Designing a nanobody against cytochrome c oxidase assembly factor 6

The surface this nanobody covers is mostly a stretch of helix, where hydrophobic side chains lie among charged and polar ones, together with a neighbouring helix end and loop. It belongs to cytochrome c oxidase assembly factor 6 from Trypanosomatidae.

The target sequence is: MQNAKKREVCYETRDAFHKCLDTLPEDAEKECASQKRLFEQSCPKSWVAYFEKQREREVILQLQVEQYKGR

The starting nanobody is: QVQLQESGGGLVAAGGSLRLSCAASGNISSLKYIGWYRQAPGKERELVASILSLGNTNYADSVKGRFTISRDNAKNTVYLAMASLKPEDTAVYYCAASRNLGAVRRGLNDESLGYWGQGTQVTVSS

Predicted starting complex, target first:
């Protein structure tokens, strides 16, 4: 598999996992376990860590925007 | 299920310091988001500071540079260190948490986070 194809699969599984998480109710995280497994298998470990940290930064930015809207 | 208990509130003079604690009954490492919120009388509840599981933090502009959120996984506790306190910091302070960042994002649209403490009063006298 070419490196470009491997990257594409990594990004697709990342997006599927994060989309699954975005729809979860509280305490239902097990419902995304298969998406999580595919993401972690399809991406290098360092990329998984980077994407999860970036997702946290995106939540931080969203929190800041919502606080200004409430003013 | 997680239970949260705040402590450390009280009366303090302007310019003073206080440290709030939020003790969790469950393992705090399972929580993706922990935030401190406050509500003054007649005002809406507002986010003060938050800490995410990978170490990212966020502060409201009104407290930036004066308040510090931190986490001690061994003690199952999150702290809010408050310095240079002002009368406008007077409020009930709440600890809140979620296991799921998606729930945090949805909660910003008027949905409640999954876990909330009972609150602790902070009063700053002029």
């Amino acid at each position: 598999m070419q490196n470009a194809k491997k990257r594409e699969v990594c990004y697709e599984t990342r997006d599927a996992f994060h989309k699954c998480l975005d729809t979860l109710p509280e305490d239902a995280e097990k419902e995304c376990a298969s998406q999580k497994r595919l993401f972690e298998q399809s991406c290098p470990k360092s990329w998984v860590a980077y994407f999860e940290k970036q997702r946290e930064r995106e939540v931080i930015l969203q929190l800041q925007v919502e606080q200004y809207k409430g003013r | 299920q997680v239970q949260l208990q705040e402590s450390g509130g009280g009366l303090v003079a302007a310019g003073g310091s206080l440290r709030l604690s939020c003790a969790a009954s469950g393992n705090i490492s399972s929580l993706k988001y922990i935030g401190w919120y406050r509500q003054a009388p007649g005002k809406e509840r507002e986010l003060v500071a938050s800490i995410l599981s990978l170490g990212n933090t966020n502060y409201a502009d009104s407290v930036k540079g004066r308040f510090t959120i931190s986490r001690d996984n061994a003690k199952n506790t999150v702290y809010l260190a408050m310095a240079s306190l002002k009368p406008e910091d007077t409020a009930v302070y709440y600890c809140a948490a979620s296991r799921n960042l998606g729930a945090v994002r949805r909660g910003l649209n008027d949905e409640s986070l999954g876990y909330w403490g009972q609150g602790t009063q902070v009063t700053v006298s002029s």

All structures and binding outcomes here come from computation, and none from experiment. Numbering runs sequentially along each chain, without an antibody scheme. At the start, the binder's CDR2 loop lies along the target helix between E52 and Q64, while CDR3 reaches both that helix and the region from D22 to D27. Each mutant is made from the running best and compared with it.

What happens with A103G and L108N, both in CDR3? The modelled interface improves, and this mutant becomes the running best. Binder A103 only grazes target E26, whereas glycine makes a backbone hydrogen bond to it, perhaps through its greater flexibility. Binder L108 rests against target Q62, L63 and E66, and asparagine keeps only L63. Neither replacement can be credited alone.

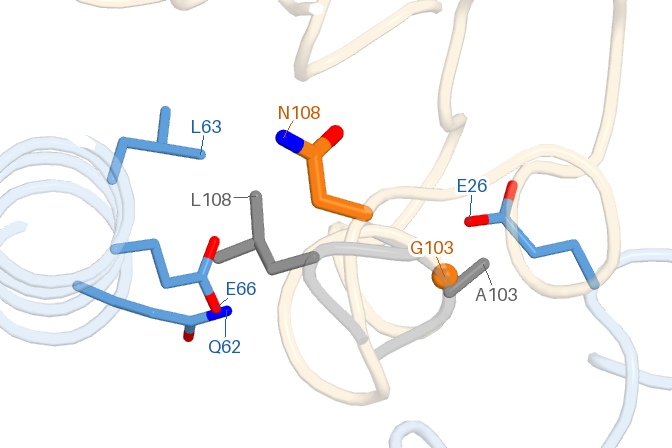
L108N and A103G are shown with target E26, Q62, L63 and E66, with old side chains gray, new ones orange and target residues blue. These views use one predicted model apiece and draw its polar contacts as dashes; the text goes by what most predictions agree on, which may be fewer bonds.

What does N58Y do in CDR2? It is predicted to improve binding and is carried forward. Asparagine only brushes target I60, L63, Q64 and Q67. Tyrosine lies against the first three and hydrogen bonds to Q67, as the backbone of binder D61 now does too. A broad ring with a polar tip seems to suit this partly hydrophobic, partly polar patch.

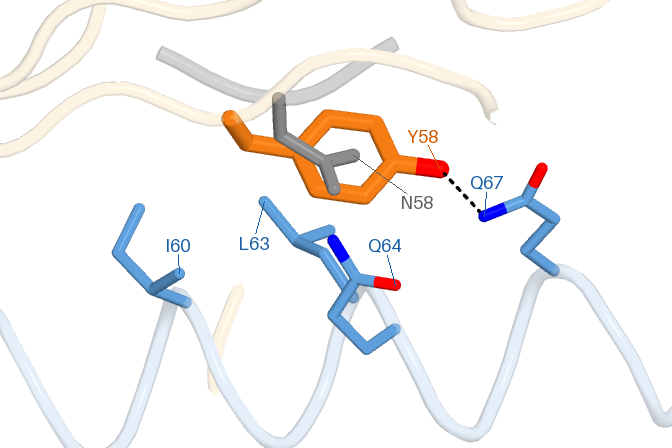
N58Y is shown with target I60, L63, Q64 and Q67.

How does Y58N fare alongside N108D? The modelled interface deteriorates sharply, so the running best stands. Asparagine touches target I60 and hydrogen bonds to Q64, but gives up L63 and Q67. Binder position 108 has no stable contact before or after, which points to the lost ring, though the added charge may also matter.

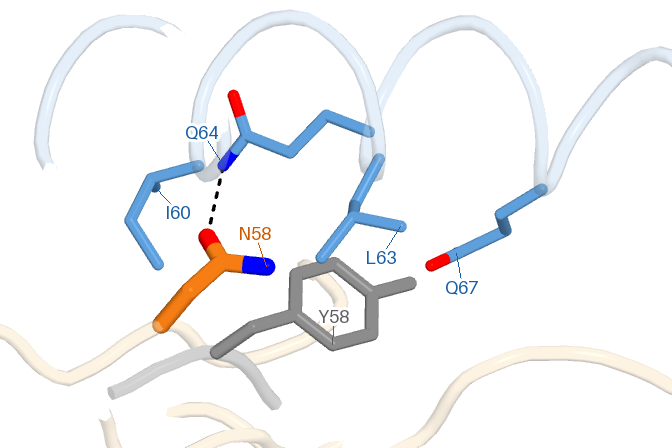
Y58N is shown with target I60, L63, Q64 and Q67.

What about Y58R with R106K in CDR3? The pair is predicted to impair binding greatly and is dropped. In the running best, Y58 lies on the target helix and R106 hydrogen bonds to the backbone of target D22. The mutant cannot be placed reliably, so there are no new contacts to explain the result.

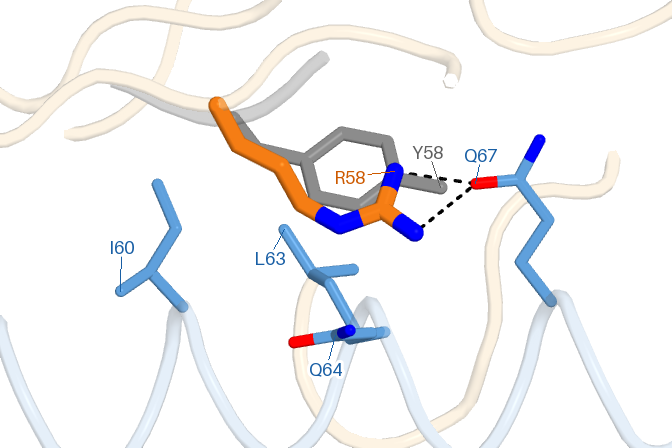
Y58R is shown with target I60, L63, Q64 and Q67.

What follows from S98I alone, in CDR3? The modelled interface deteriorates greatly, and serine stays. Its hydroxyl can hydrogen bond to target E26, which an isoleucine side chain cannot. The nanobody adopts a different pose, with I98 against target L63 and E66, suggesting that a branched hydrocarbon fits poorly beside the acidic loop.

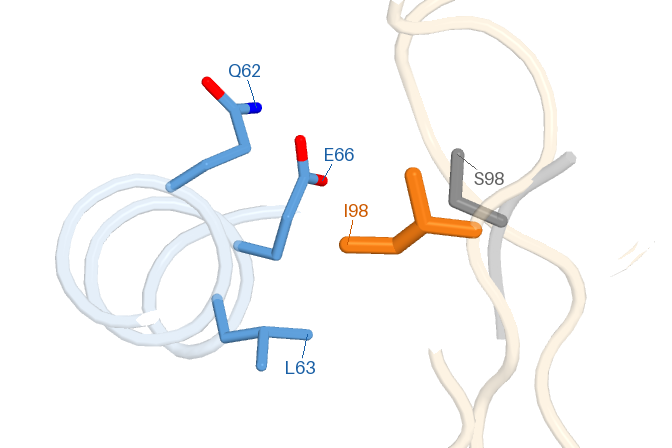
S98I is shown with target Q62, L63 and E66, with the old binder laid onto the new pose.

How do the CDR2 neighbours N56S and T57I behave? Together they are predicted to improve binding, and both join the running best. Serine preserves asparagine's hydrogen bond to target E56 and its contact with E56 and I60, and adds a backbone hydrogen bond to E56. Binder L54 also gains a backbone bond to target K53, while binder position 57 still only skims I60. The loop may sit more snugly, though either replacement could be responsible.

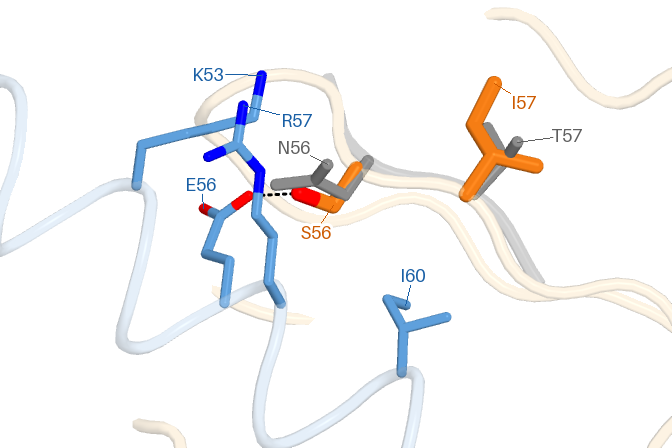
N56S and T57I are shown with target K53, E56, R57 and I60.

What does L54P do to the same loop? It is predicted to impair binding and is not kept. Leucine lies against target E52, K53 and E56, with backbone hydrogen bonds to the last two; proline hardly reaches E56. Binder S53 and S56 lose bonds to E56 as well. Proline restricts the backbone and lacks an amide hydrogen, which probably disrupts this network.

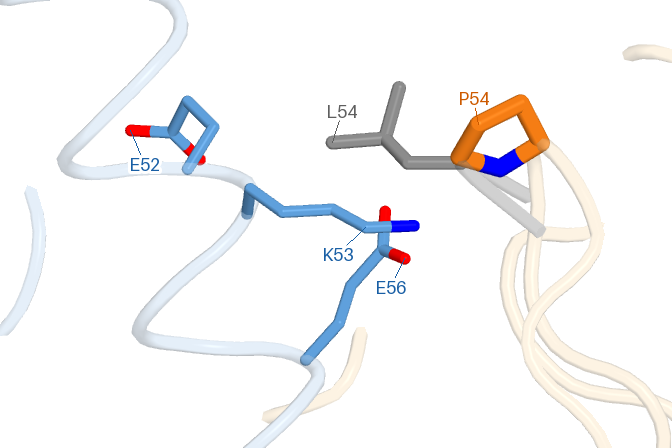
L54P is shown with target E52, K53 and E56.

What comes of Y33W in CDR1 with V104A in CDR3? The modelled interface deteriorates, and both are discarded. Binder Y33 lightly touches target L63, while tryptophan finds no lasting partner. Binder V104 makes a backbone hydrogen bond to target Q62, while alanine merely grazes E26. Binder R105 also loses packing against target D22 and R55, so a shift in CDR3 may contribute.

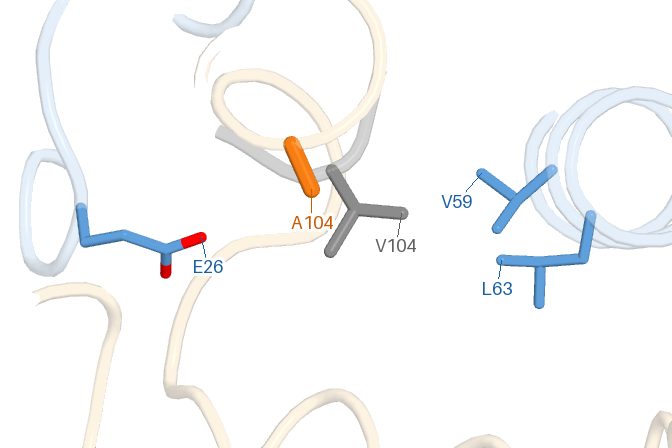
V104A is shown with target E26, V59 and L63.

What if aspartate enters twice, as Y58D and S98D? This is predicted to impair binding severely, leaving the running best unchanged. Binder D58 reaches target I60 and Q64 but no longer L63 or Q67. Binder D98 loses serine's bond to target E26, and the salt bridge from binder R99 to target D27 disappears. Repulsion from that acidic loop plausibly compounds the loss of the ring.

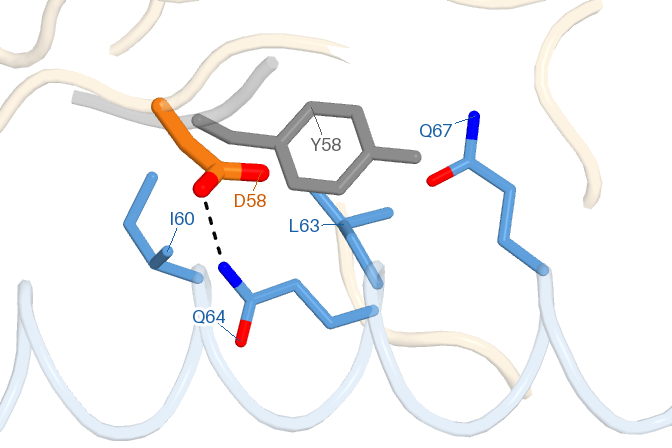
Y58D is shown with target I60, L63, Q64 and Q67.

Where do S50F in CDR2 and R105D in CDR3 lead? The modelled interface deteriorates a great deal, and neither is retained. Phenylalanine meets target I60 and L63, where serine scarcely reaches L63. But binder R105 has salt bridges to target D22 and E58, and aspartate loses both, touching only L63. Binder L47 and L52 lose target L63 and V59, respectively. Charge reversal, crowding by the ring, or both could explain it.

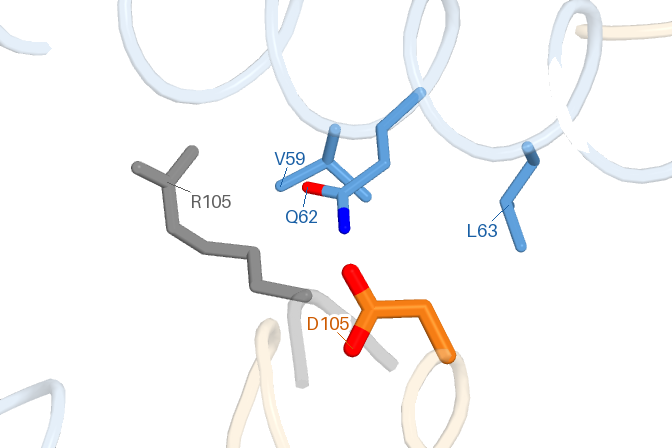
R105D is shown with target V59, Q62 and L63, with the old binder laid onto the new pose.

How does CDR2 take G55N with S56F? Predicted binding is about the same, and the running best stays. Binder position 55 remains marginal. Phenylalanine spreads across target K53, E56, R57 and I60 but forfeits serine's hydrogen bonds, and binder L54 loses its bond to K53. The added packing may roughly offset these losses.

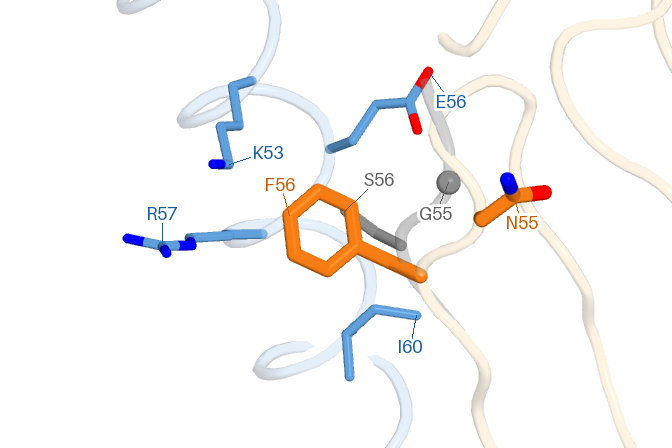
S56F and G55N are shown with target K53, E56, R57 and I60.

What is the effect of Y59K, also in CDR2? The modelled interface is essentially unchanged, and the replacement is not adopted. Neither tyrosine nor lysine holds a contact with the target, which probably explains the tolerance, although CDR3 loses links to target D27 and L24.

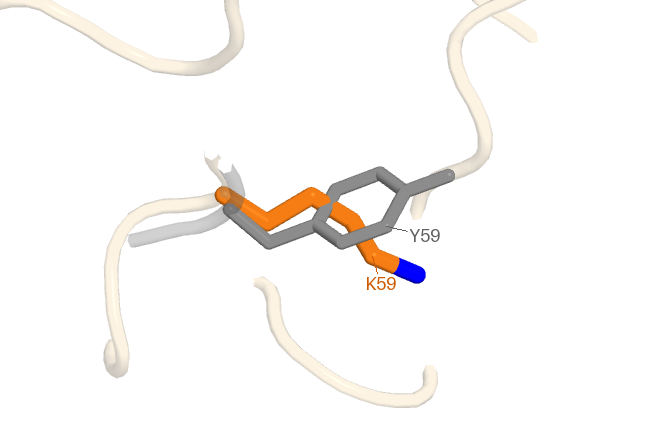
Y59K is shown with no target residue near enough to draw.

What do G107L and N109F bring to CDR3? They are predicted to improve binding, giving a new running best. Glycine only brushes target Q62 and E66, and neither the old N109 nor the new side chains engage the target steadily, so direct contacts do not explain the gain. The loop may rearrange: binder N100 gains target L21 and binder L101 regains target E56, while links to target D22, D27 and Q62 are lost.

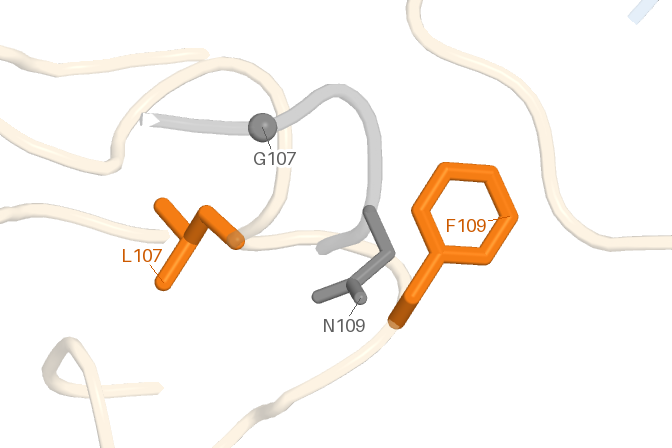
G107L and N109F are shown with the old binder laid onto the new pose and no target residue near enough to draw.

How does Y58N fare when paired with L113M in CDR3? The modelled interface deteriorates steeply, and the mutant is set aside. Asparagine again gives up target L63 and Q67, while binder position 113 trades a faint touch on target L24 for one on E26. CDR3 gains other contacts with E26, but these apparently cannot make up for the tyrosine.

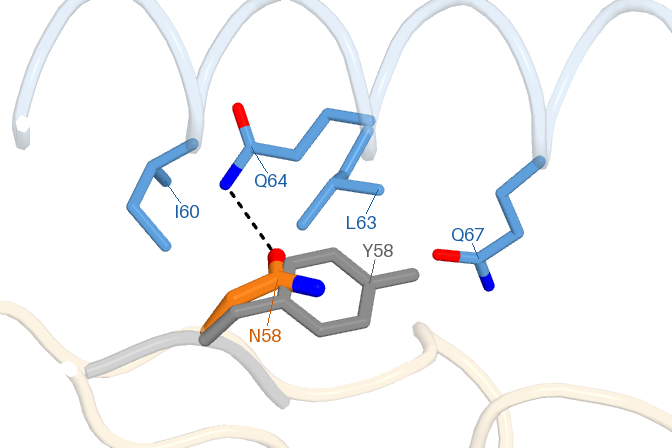
Y58N is shown with target I60, L63, Q64 and Q67.

What happens with G103A and S112D in CDR3? They are predicted to impair binding and are left behind. Glycine just reaches target L24, whereas alanine has no persistent contact, nor does either residue at binder position 112. Binder N100 loses packing against target L21, and binder R105 its salt bridge to target E66. An indirect effect of loop shape or charge seems likely.

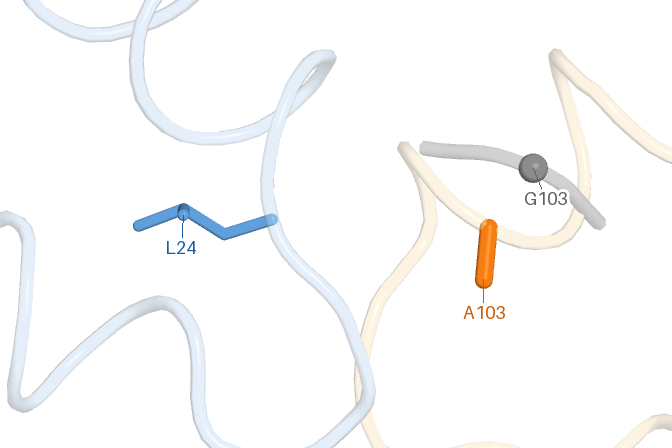
G103A is shown with target L24.

What do L52S and I57T do in CDR2? The pair is predicted to impair binding greatly, and the running best holds. Binder L52 lies against target E56, V59 and I60, while I57 only skims I60. No trustworthy placement emerges for the mutant, so the loss of leucine's hydrophobic contact is a likely cause but an unproven one.

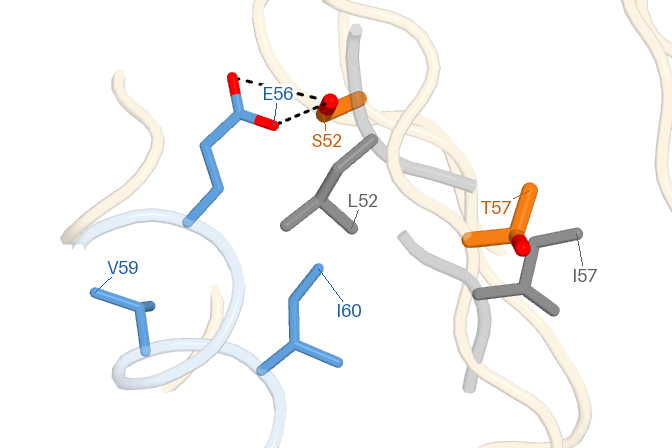
L52S and I57T are shown with target E56, V59 and I60.

The best design overall carries N56S, T57I, N58Y, A103G, G107L, L108N and N109F. Its interface is modelled with confidence, and it is predicted to bind far better than the start.

Its sequence is: QVQLQESGGGLVAAGGSLRLSCAASGNISSLKYIGWYRQAPGKERELVASILSLGSIYYADSVKGRFTISRDNAKNTVYLAMASLKPEDTAVYYCAASRNLGGVRRLNFDESLGYWGQGTQVTVSS

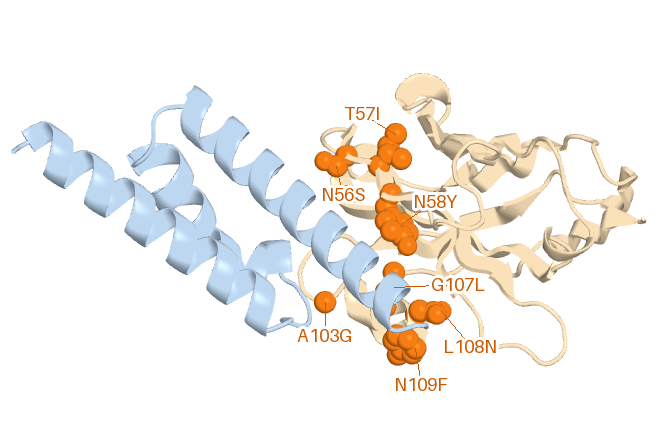
The whole final complex is shown with the target pale blue, the binder pale orange and the side chains that differ from the start as orange spheres.

What, then, does this target want from a binder? The predictions favor tyrosine at binder position 58, covering target I60, L63 and Q64 and hydrogen bonding to Q67. They favor hydrophobic support along the same helix from binder L47, L52, L54 and L101, and small hydrogen bonding side chains at 53 and 56 around target E56, although a mutant with phenylalanine at 56 holds level. In CDR3 they favor serine at 98, asparagine at 100 against target L21, and arginine at 105, which ends up paired with target E66. Glycine at 103, asparagine at 108 and hydrophobic residues at 57, 107 and 109 are supported only as parts of paired replacements.

The predictions argue against proline at binder position 54 and isoleucine at 98. With less certainty about individual causes, they also disfavor giving up the ring at 58, shrinking L52 to serine, and placing aspartate at 98 or 105, where the original side chains meet the target's own acidic residues.